Redesigning an antibody Fv against the RRM domain of tobacco eIF3 subunit B

The target is the RRM domain of eukaryotic translation initiation factor 3 subunit B from Nicotiana tabacum: NILVVDNLPVVPKEKFEKLEGVVRKIYSQLGVIKEDGLWMPVDPETHKTLGYCFIEYNTPQEAELSKEKTHGYKLDRSHIFAVNMFDD

The starting Fv is: VH: EVQLVQSGAEVKKPGESLKISCQAFGYEFDDYQLEWIRQMPGQGLEWIGLIDIGESTINYNENFKGQATLSADKSSSTAYLQWSSLKASDTAMYFCARDPDNVYQPKYEDYWGQGTMVTVSS VL: DVVMTQTPLSLPVTPGEPASISCTSGQSVLLSFGFTYLHWYLQKPGQSPKLLIYKVSNRLSGVPDRFSGSGSGTDFTLKISRVEAEDVGVYFCSQEFPTELTFGQGTKLEIK

The two are predicted to dock like this:
């Protein structure tokens, strides 16, 4: 029930909350994200995001639907989501 | 007020290079993508490329790779288009425009520079 | 890269009459989540181009409701229900795929 969303913008820490909010808004429309279920890894030295995030839903059905609906989603001119199930 | 102000008209000879600027006012420069579009006299529009200011990533029209170079200076809120080895056929009005589709805003807003006329002649 | 074909290329219109411009793409325009990435621009004489309609039918803020867009797949239409003198200029259709913009040749709308 965890998705990996790739091809996100790489942003500095000043813009982390903005980007996280956009991603949360999109994916919350498709299912209920678990408490602390959205995680955007950052580089520990630069504090820039790494261009992907993880999203954990309450059910595998929500995750599968969300993958189906958002893979290929055009975020902007430079970023089209590549969405896969996180196995494990 | 959002505004894009481009550098002035230029007259060039074939083989010379070009560097024109587009200075942004009235918005968070790093939050938007900027693109360059040219229009040859009496003709239609050609997309040159797009720069994501925040990521510093660039996408070019394949027809102009190797000739066009996009860049930006965040501290001065200015984007640049450089063109190497100009030809007479590069005579055109060059526009910068802010991409109306922004990842941080839901609404489309359209803003263009006034254009920079570049004339390439012997 | 995809060829965008506009018809007509020249459109003389009597004020108050309707006008219609067709745009045909060489292949289906990008469809993402119910959105078709086909846009219309107007370049008034001596001015920069400006966006009128995005994603087929969405008017930009400030664009009069006499402008409407429609179409799907490869065939798209811009309609002006009653042409006014201020509508004079060159109309361009464009598509995004996926990042690039490709423009039609333009349709010059003139008052008869």
């Amino acid at each position: 029930n965890i998705l990996v969303v790739d091809n996100l913008p790489v942003v500095p820490k000043e813009k982390f909350e903005k980007l996280e909010g956009v991603v949360r808004k999109i994916y919350s429309q498709l299912g209920v994200i678990k408490e602390d279920g959205l995680w955007m890894p950052v580089d520990p030295e630069t504090h820039k995001t790494l261009g992907y995030c993880f999203i954990e839903y309450n059910t595998p059905q929500e995750a599968e639907l969300s993958k189906e609906k958002t893979h290929g989603y055009k975020l902007d001119r430079s970023h089209i989501f590549a969405v896969n199930m996180f196995d494990d | 007020e959002v505004q894009l102000v481009q550098s002035g008209a230029e007259v060039k000879k074939p083989g010379e290079s070009l560097k024109i600027s587009c200075q942004a006012f009235g918005y968070e420069f790093d939050d938007y993508q900027l693109e360059w579009i040219r229009q040859m006299p009496g003709q239609g529009l050609e997309w040159i490329g797009l720069i994501d200011i925040g990521e510093s990533t660039i996408n070019y029209n394949e027809n102009f790779k190797g000739q066009a170079t996009l860049s930006a200076d965040k501290s001065s809120s200015t984007a640049y288009l450089q063109w190497s080895s100009l030809k007479a056929s590069d005579t055109a009005m060059y526009f910068c425009a802010r991409d109306p589709d922004n990842v941080y805003q839901p609404k489309y807003e359209d803003y263009w520079g006034q254009g920079t006329m570049v004339t390439v002649s012997s | 890269d995809v060829v965008m074909t506009q018809t007509p290329l020249s459109l003389p219109v009597t004020p108050g009459e309707p006008a219609s411009i067709s745009c045909t793409s060489g292949q289906s325009v990008l469809l993402s989540f119910g959105f078709t990435y086909l846009h219309w621009y107007l370049q008034k004489p001596g001015q920069s181009p400006k966006l009128l309609i995005y994603k087929v039918s969405n008017r930009l803020s400030g664009v009069p409701d006499r402008f409407s867009g429609s179409g799907s797949g490869t065939d798209f239409t811009l309609k002006i229900s009653r042409v006014e003198a201020e509508d004079v200029g060159v109309y361009f259709c464009s598509q995004e795929f996926p990042t690039e913009l490709t423009f039609g040749q333009g349709t010059k709308l003139e008052i008869k």

Numbering is sequential along each chain. Antibody residues are marked VH or VL, and unmarked residues belong to the target. Nothing here is measured: the structures are predictions, and every judgment about binding is drawn from them.

The site combines a helical face bearing K15, K18 and L19, the loop around P9 and V10, and the stretch from K69 to I80, mostly loop, where K74 and R77 flank L75 and D76. At the start, VH covers the helical face, VL lies along Y73 and K74, and both surround R77. Each variant is compared with the parent, the best design up to that point.

Variant 1. VH D101->F/VL E96->D scores above the starting design and becomes the parent. VH D101 in CDR-H3 gives up a salt bridge to K74, and the phenylalanine only grazes L75 and D76. In CDR-L3, the shorter VL D96 keeps its own bridge to K74 and adds a backbone hydrogen bond, while VL F97 comes to rest against that lysine. One well-placed carboxylate may be enough for K74, though the two replacements cannot be credited separately.

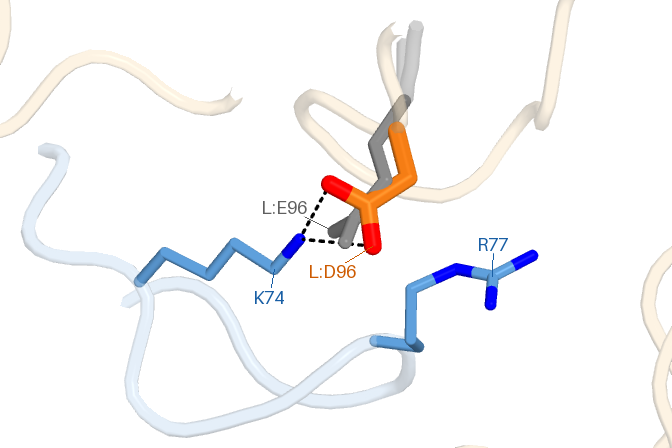
VL E96->D is shown with target K74 and R77; in the close-ups, old side chains are gray, new ones orange and target residues blue. In every panel, a dashed line is a polar contact in that particular model; the text goes by what most predictions agree on, which may be fewer bonds.

Variant 2. VH D52->S/VH Y104->F/VL F35->N also scores above the parent, and all three replacements are carried forward. VH Y104 lay against K18 and L19; without the hydroxyl, the ring also reaches V11 and K15. A nonpolar ring plausibly suits this patch of aliphatic residues and lysine stems. VH S52 removes a charge that sat near D76 in the starting design, which may help too. VL N35 gives up only a faint touch on Y73.

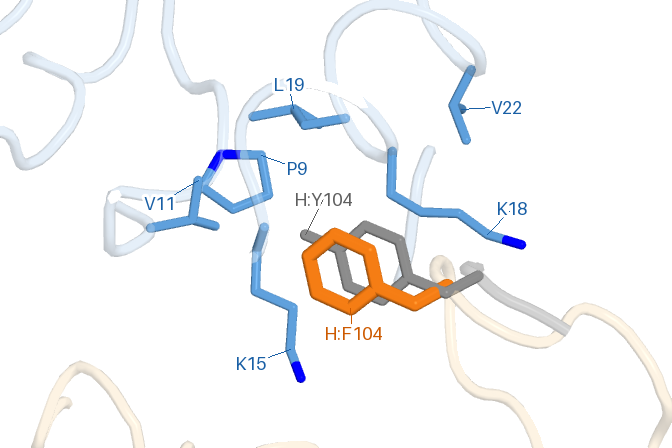
VH Y104->F is shown with target P9, V11, K15, K18, L19 and V22.

Variant 3. VL S32->G/VL L101->I scores far below the parent. Serine and glycine both make only glancing contact from CDR-L1, and VL I101 sits more firmly on R77 than the leucine did. Elsewhere in CDR-L3, however, VL D96 loses its packing on R77, VL P98 leaves I80, and VL T99 loses a backbone hydrogen bond to R77. The branched isoleucine may disturb that loop, or glycine may loosen CDR-L1.

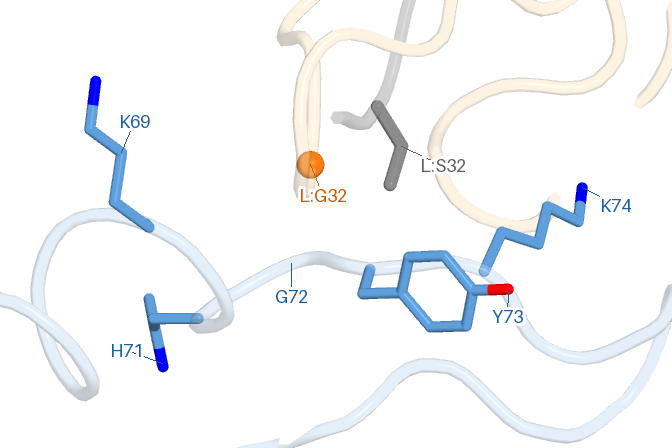
VL S32->G is shown with target K69, H71, G72, Y73 and K74.

Variant 4. With VH L50->F/VL S32->R/VL F33->L/VL P98->H, the design scores below the parent. VL R32 spreads along the K69 to Y73 stretch, and VH F50 reaches S78 as well as R77. Against those gains, VL L33 loses K69, VL H98 gives up the proline's contacts with K74 and I80 for a backbone hydrogen bond to R77, and VH Q33 no longer bonds to D76. The added surface apparently does not repay these losses.

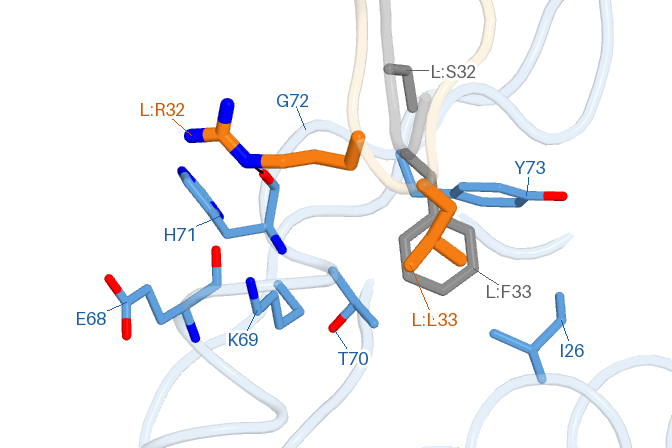
VL S32->R/VL F33->L is shown with target I26, E68, K69, T70, H71, G72 and Y73.

Variant 5. VH V103->I/VL F97->L/VL L101->R scores below the parent as well. VH I103 covers L75 just as valine did. VL L97 largely loses the ring's contact with K74, and VL R101 puts a positive charge beside R77. Lost packing and repulsion are both plausible costs, even though VH D99 regains a salt bridge to R77.

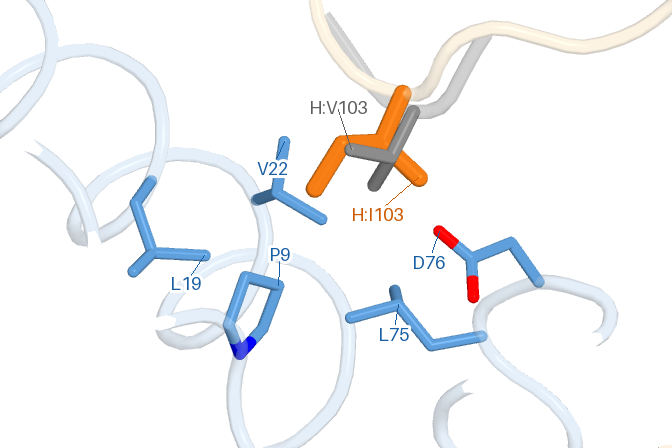
VH V103->I is shown with target P9, L19, V22, L75 and D76.

Variant 6. For VH L50->D/VL T99->Q/VL L101->Y, the design scores far below the parent. VH D50 trades nonpolar contact with R77 for a salt bridge, and VL Y101 presses on the same arginine. VL Q99 keeps its own backbone hydrogen bond but loses the threonine's other hold on R77, and VL P98 comes off I80. With VH E35 and VL D96 already near R77, another acid and a bulky ring may simply crowd it.

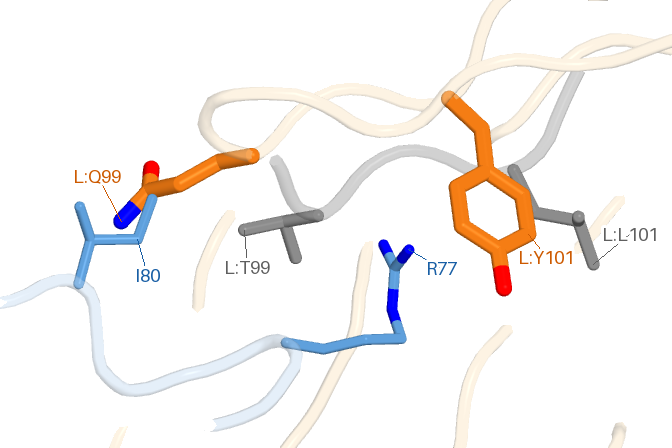
VL T99->Q/VL L101->Y is shown with target R77 and I80.

Variant 7. VH D31->S/VH F104->N scores far below the parent. In CDR-H1, the salt bridge to K15 becomes a neutral hydrogen bond. Small, polar VH N104 only brushes K15 and K18, abandoning V11 and L19. Both replacements loosen the hold on the helical face, and either could account for much of the drop.

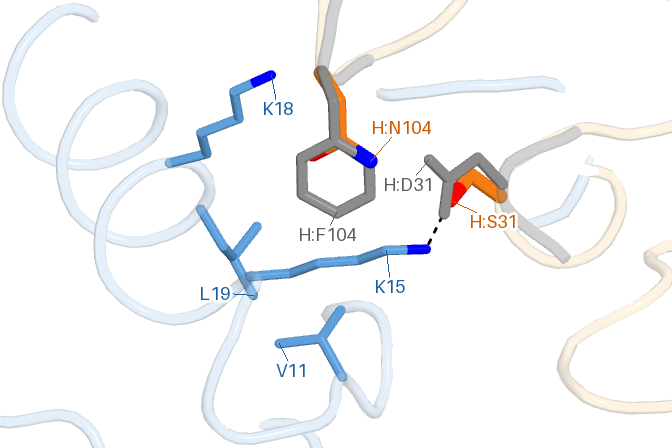
VH D31->S/VH F104->N is shown with target V11, K15, K18 and L19.

Variant 8. The combination VH L50->I/VH F104->L/VL Y37->I/VL T99->I scores below the parent. VH L104 still covers K15, K18 and L19 but misses V11, so it seems a partial substitute for the ring. VH I50 and VL I37 keep their packing on R77 and K74, respectively. VL I99, having no hydroxyl, loses the bond to the R77 backbone. The salt bridge from VL D96 to K74 also disappears, so the cost may be spread over several places.

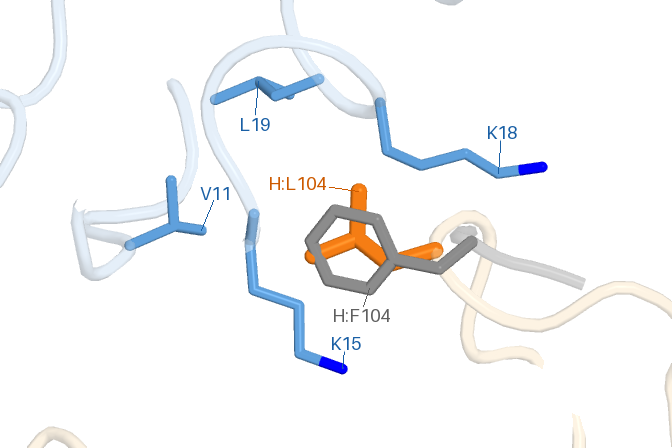
VH F104->L is shown with target V11, K15, K18 and L19.

Variant 9. VH V103->I/VL P98->W/VL T99->Y scores about level with the parent, which is retained. VH I103 again matches valine on L75, and VL W98 preserves the proline's contacts with K74 and I80. VL Y99 exchanges part of its hold on R77 for packing on S78 and I80 and a hydrogen bond to the I80 backbone. This edge of the site appears to have room for large rings, without a net gain.

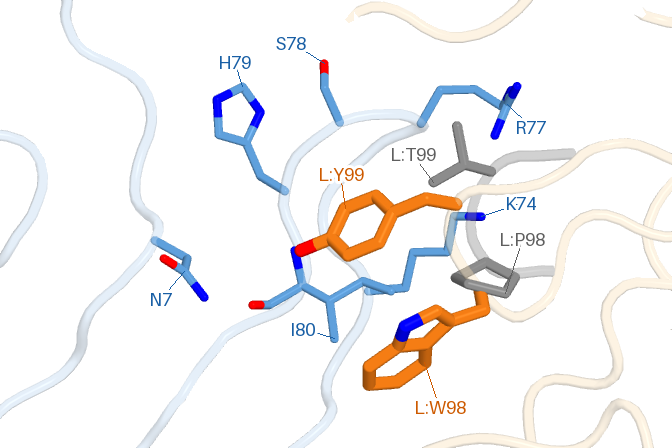
VL P98->W/VL T99->Y is shown with target N7, K74, R77, S78, H79 and I80.

Variant 10. VH D99->E/VL F33->Y/VL Y37->D/VL F97->M scores below the parent. VL D37 gains a salt bridge to K74, but the longer VH E99 brings its negative charge near D76. VL Y33 no longer rests firmly on K69 and Y73, and VL M97 swaps packing on K74 for a backbone hydrogen bond to R77. VL P98 and VL T99 lose backbone bonds too, which probably helps outweigh the new ion pair.

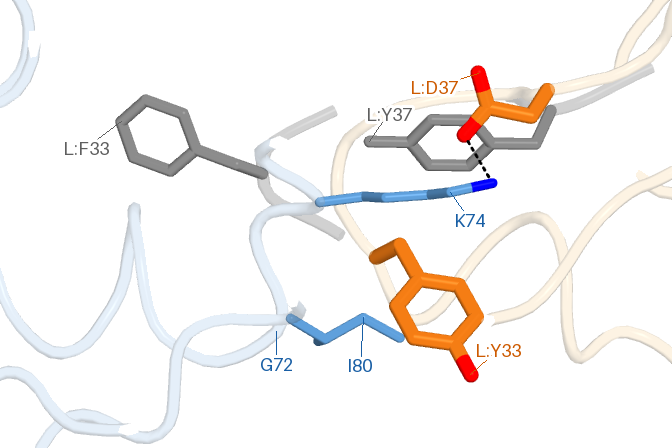
VL F33->Y/VL Y37->D is shown with target G72, K74 and I80, with the old binder superposed on the new pose.

Variant 11. With VH N59->E/VL Y37->R, the design scores below the parent. VH E59 loses a slight contact with S78. VL R37 still lies against K74 and adds a hydrogen bond to its backbone, but VL P98 leaves I80 and VL T99 loses its bond to the R77 backbone. A flexible cation may be a poorer neighbor for this lysine than an aromatic ring.

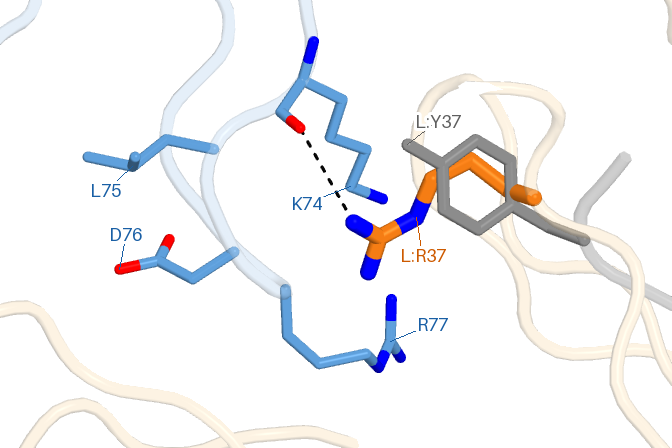
VL Y37->R is shown with target K74, L75, D76 and R77.

Variant 12. VH D31->S/VH F104->G/VL L101->M scores far below the parent. Glycine leaves the helical patch almost uncovered, and VH S31 again reduces the K15 salt bridge to a hydrogen bond. Closer packing of VL M101 on R77 does not compensate. The result fits a need for nonpolar bulk at VH 104, but both large drops involving that position also include VH S31.

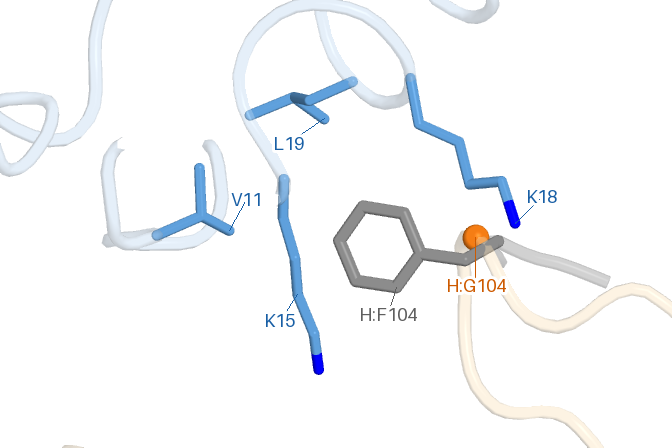
VH F104->G is shown with target V11, K15, K18 and L19.

Variant 13. The set VH Q33->P/VL S32->N/VL F33->M/VL L60->V scores below the parent. VL N32 bonds to the G72 backbone and leans on Y73, while VL M33 keeps Y73 and trades K69 for target L30. VL 60 stays clear of the target. The likeliest cost is VH P33, which cannot make the glutamine's hydrogen bonds to D76 and S78.

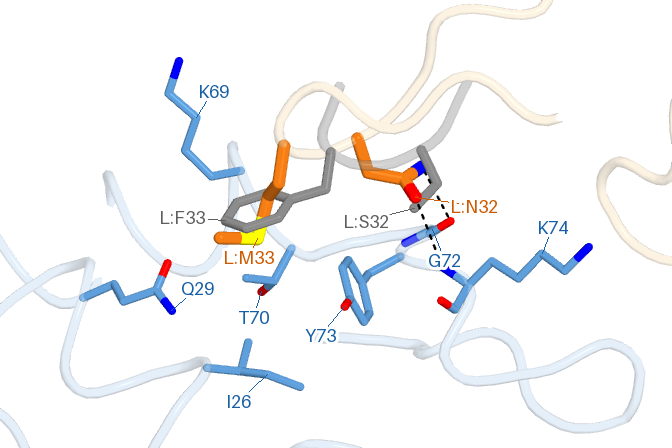
VL S32->N/VL F33->M is shown with target I26, Q29, K69, T70, G72, Y73 and K74.

Variant 14. VH V103->M/VL P98->D scores below the parent. Methionine reaches beyond L75 to P9 and L19, but VH F104 loses L19, suggesting that the neighbors compete for space. VL D98 gives up the proline's backbone bond to K74 and its packing on I80, a nonpolar partner ill suited to a carboxylate.

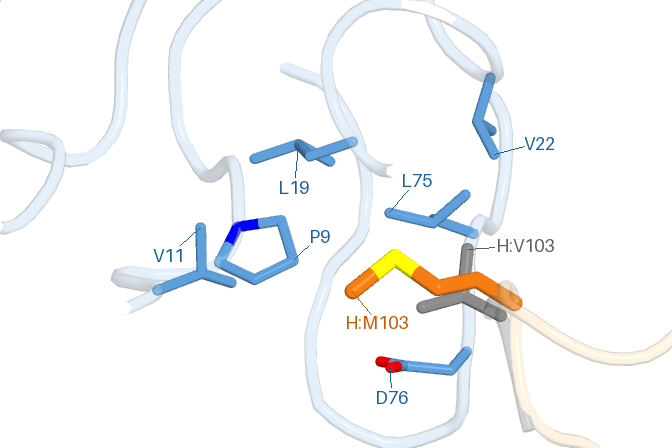
VH V103->M is shown with target P9, V11, L19, V22, L75 and D76.

Variant 15. With VH D31->E/VL Y37->S, the design scores below the parent. VH E31 preserves the salt bridge to K15 and adds packing. VL S37 hardly reaches K74, and VL F97 and VL P98 slip off K74 and I80, respectively. Losing the tyrosine is the more likely cause, since its ring may help seat the lysine against CDR-L3.

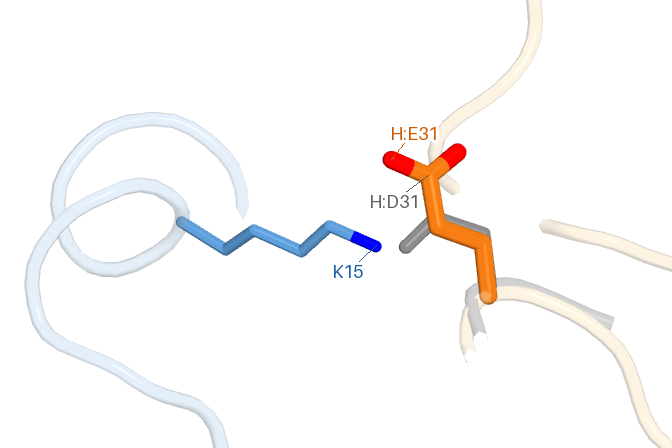
VH D31->E is shown with target K15.

Variant 16. VH E28->I/VH I58->T/VL L31->D/VL F33->M scores above the parent and replaces it. Neither VH position has a steady target contact before or after, so contacts cannot explain their part. VL D31, unlike the leucine, rests on Y73 and hydrogen-bonds to the K74 backbone. VL M33 keeps Y73 but releases K69, and the unchanged VL S32 now bonds to the backbone of K69 and H71. CDR-L1 seems better seated, although VL M33 also appears in variant 13 and cannot be credited alone.

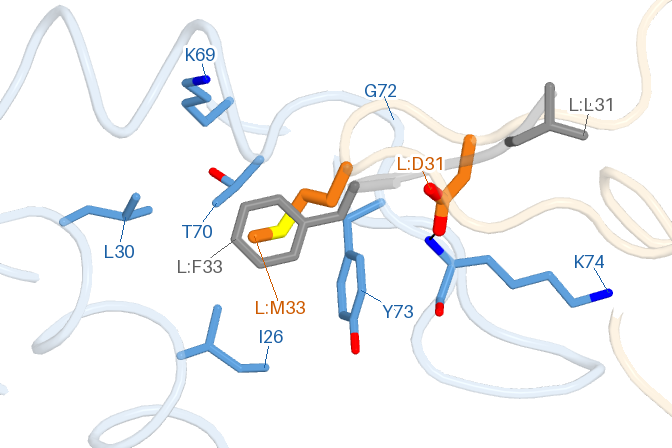
VL L31->D/VL F33->M is shown with target I26, L30, K69, T70, G72, Y73 and K74.

Variant 16 is the best design overall and scores far above the start, with a confidently predicted interface. It combines the replacements of variants 1, 2 and 16: VH: EVQLVQSGAEVKKPGESLKISCQAFGYIFDDYQLEWIRQMPGQGLEWIGLISIGESTTNYNENFKGQATLSADKSSSTAYLQWSSLKASDTAMYFCARDPFNVFQPKYEDYWGQGTMVTVSS VL: DVVMTQTPLSLPVTPGEPASISCTSGQSVLDSMGNTYLHWYLQKPGQSPKLLIYKVSNRLSGVPDRFSGSGSGTDFTLKISRVEAEDVGVYFCSQDFPTELTFGQGTKLEIK

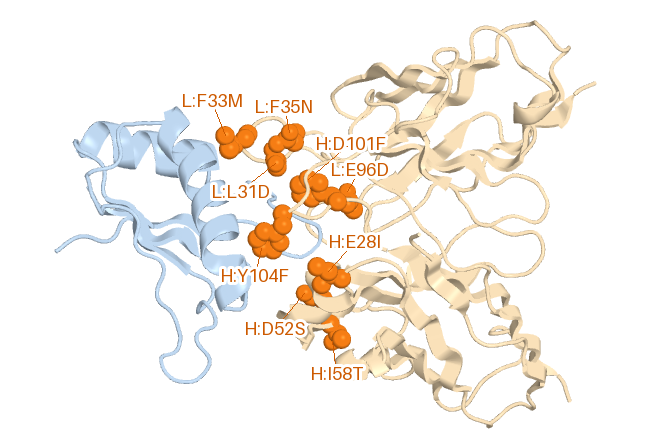
The final complex is shown with the target in pale blue, the binder in pale orange and the side chains that differ from the start as orange spheres.

On the helical face, the predictions favor a nonpolar aromatic ring at VH 104 over V11, K15, K18 and L19, a compact aliphatic residue at VH 103 on L75, and an acid at VH 31 for K15. Nearby, VH E55 holds P9, V10 and H79, though it is never varied.

Along the long loop, they favor surrounding K74 and R77 with both charge and packing. VL D96 pairs with both, VL Y37 and VL F97 flank K74, and VH E35 and VH L50 meet R77. Exposed backbone from K69 to K74 suits small polar residues at VL 31 and VL 32, while D76 and S78 suit the amide of VH Q33. I80 is best served by a ring at VL 98, whether proline or tryptophan.

The predictions disfavor small or polar residues at VH 104, like charges beside D76 or R77, and replacing VL Y37 or VL L101. Every variant makes several replacements, so these preferences remain inferences, but a new contact repeatedly fails to help when it comes with the loss of existing ones.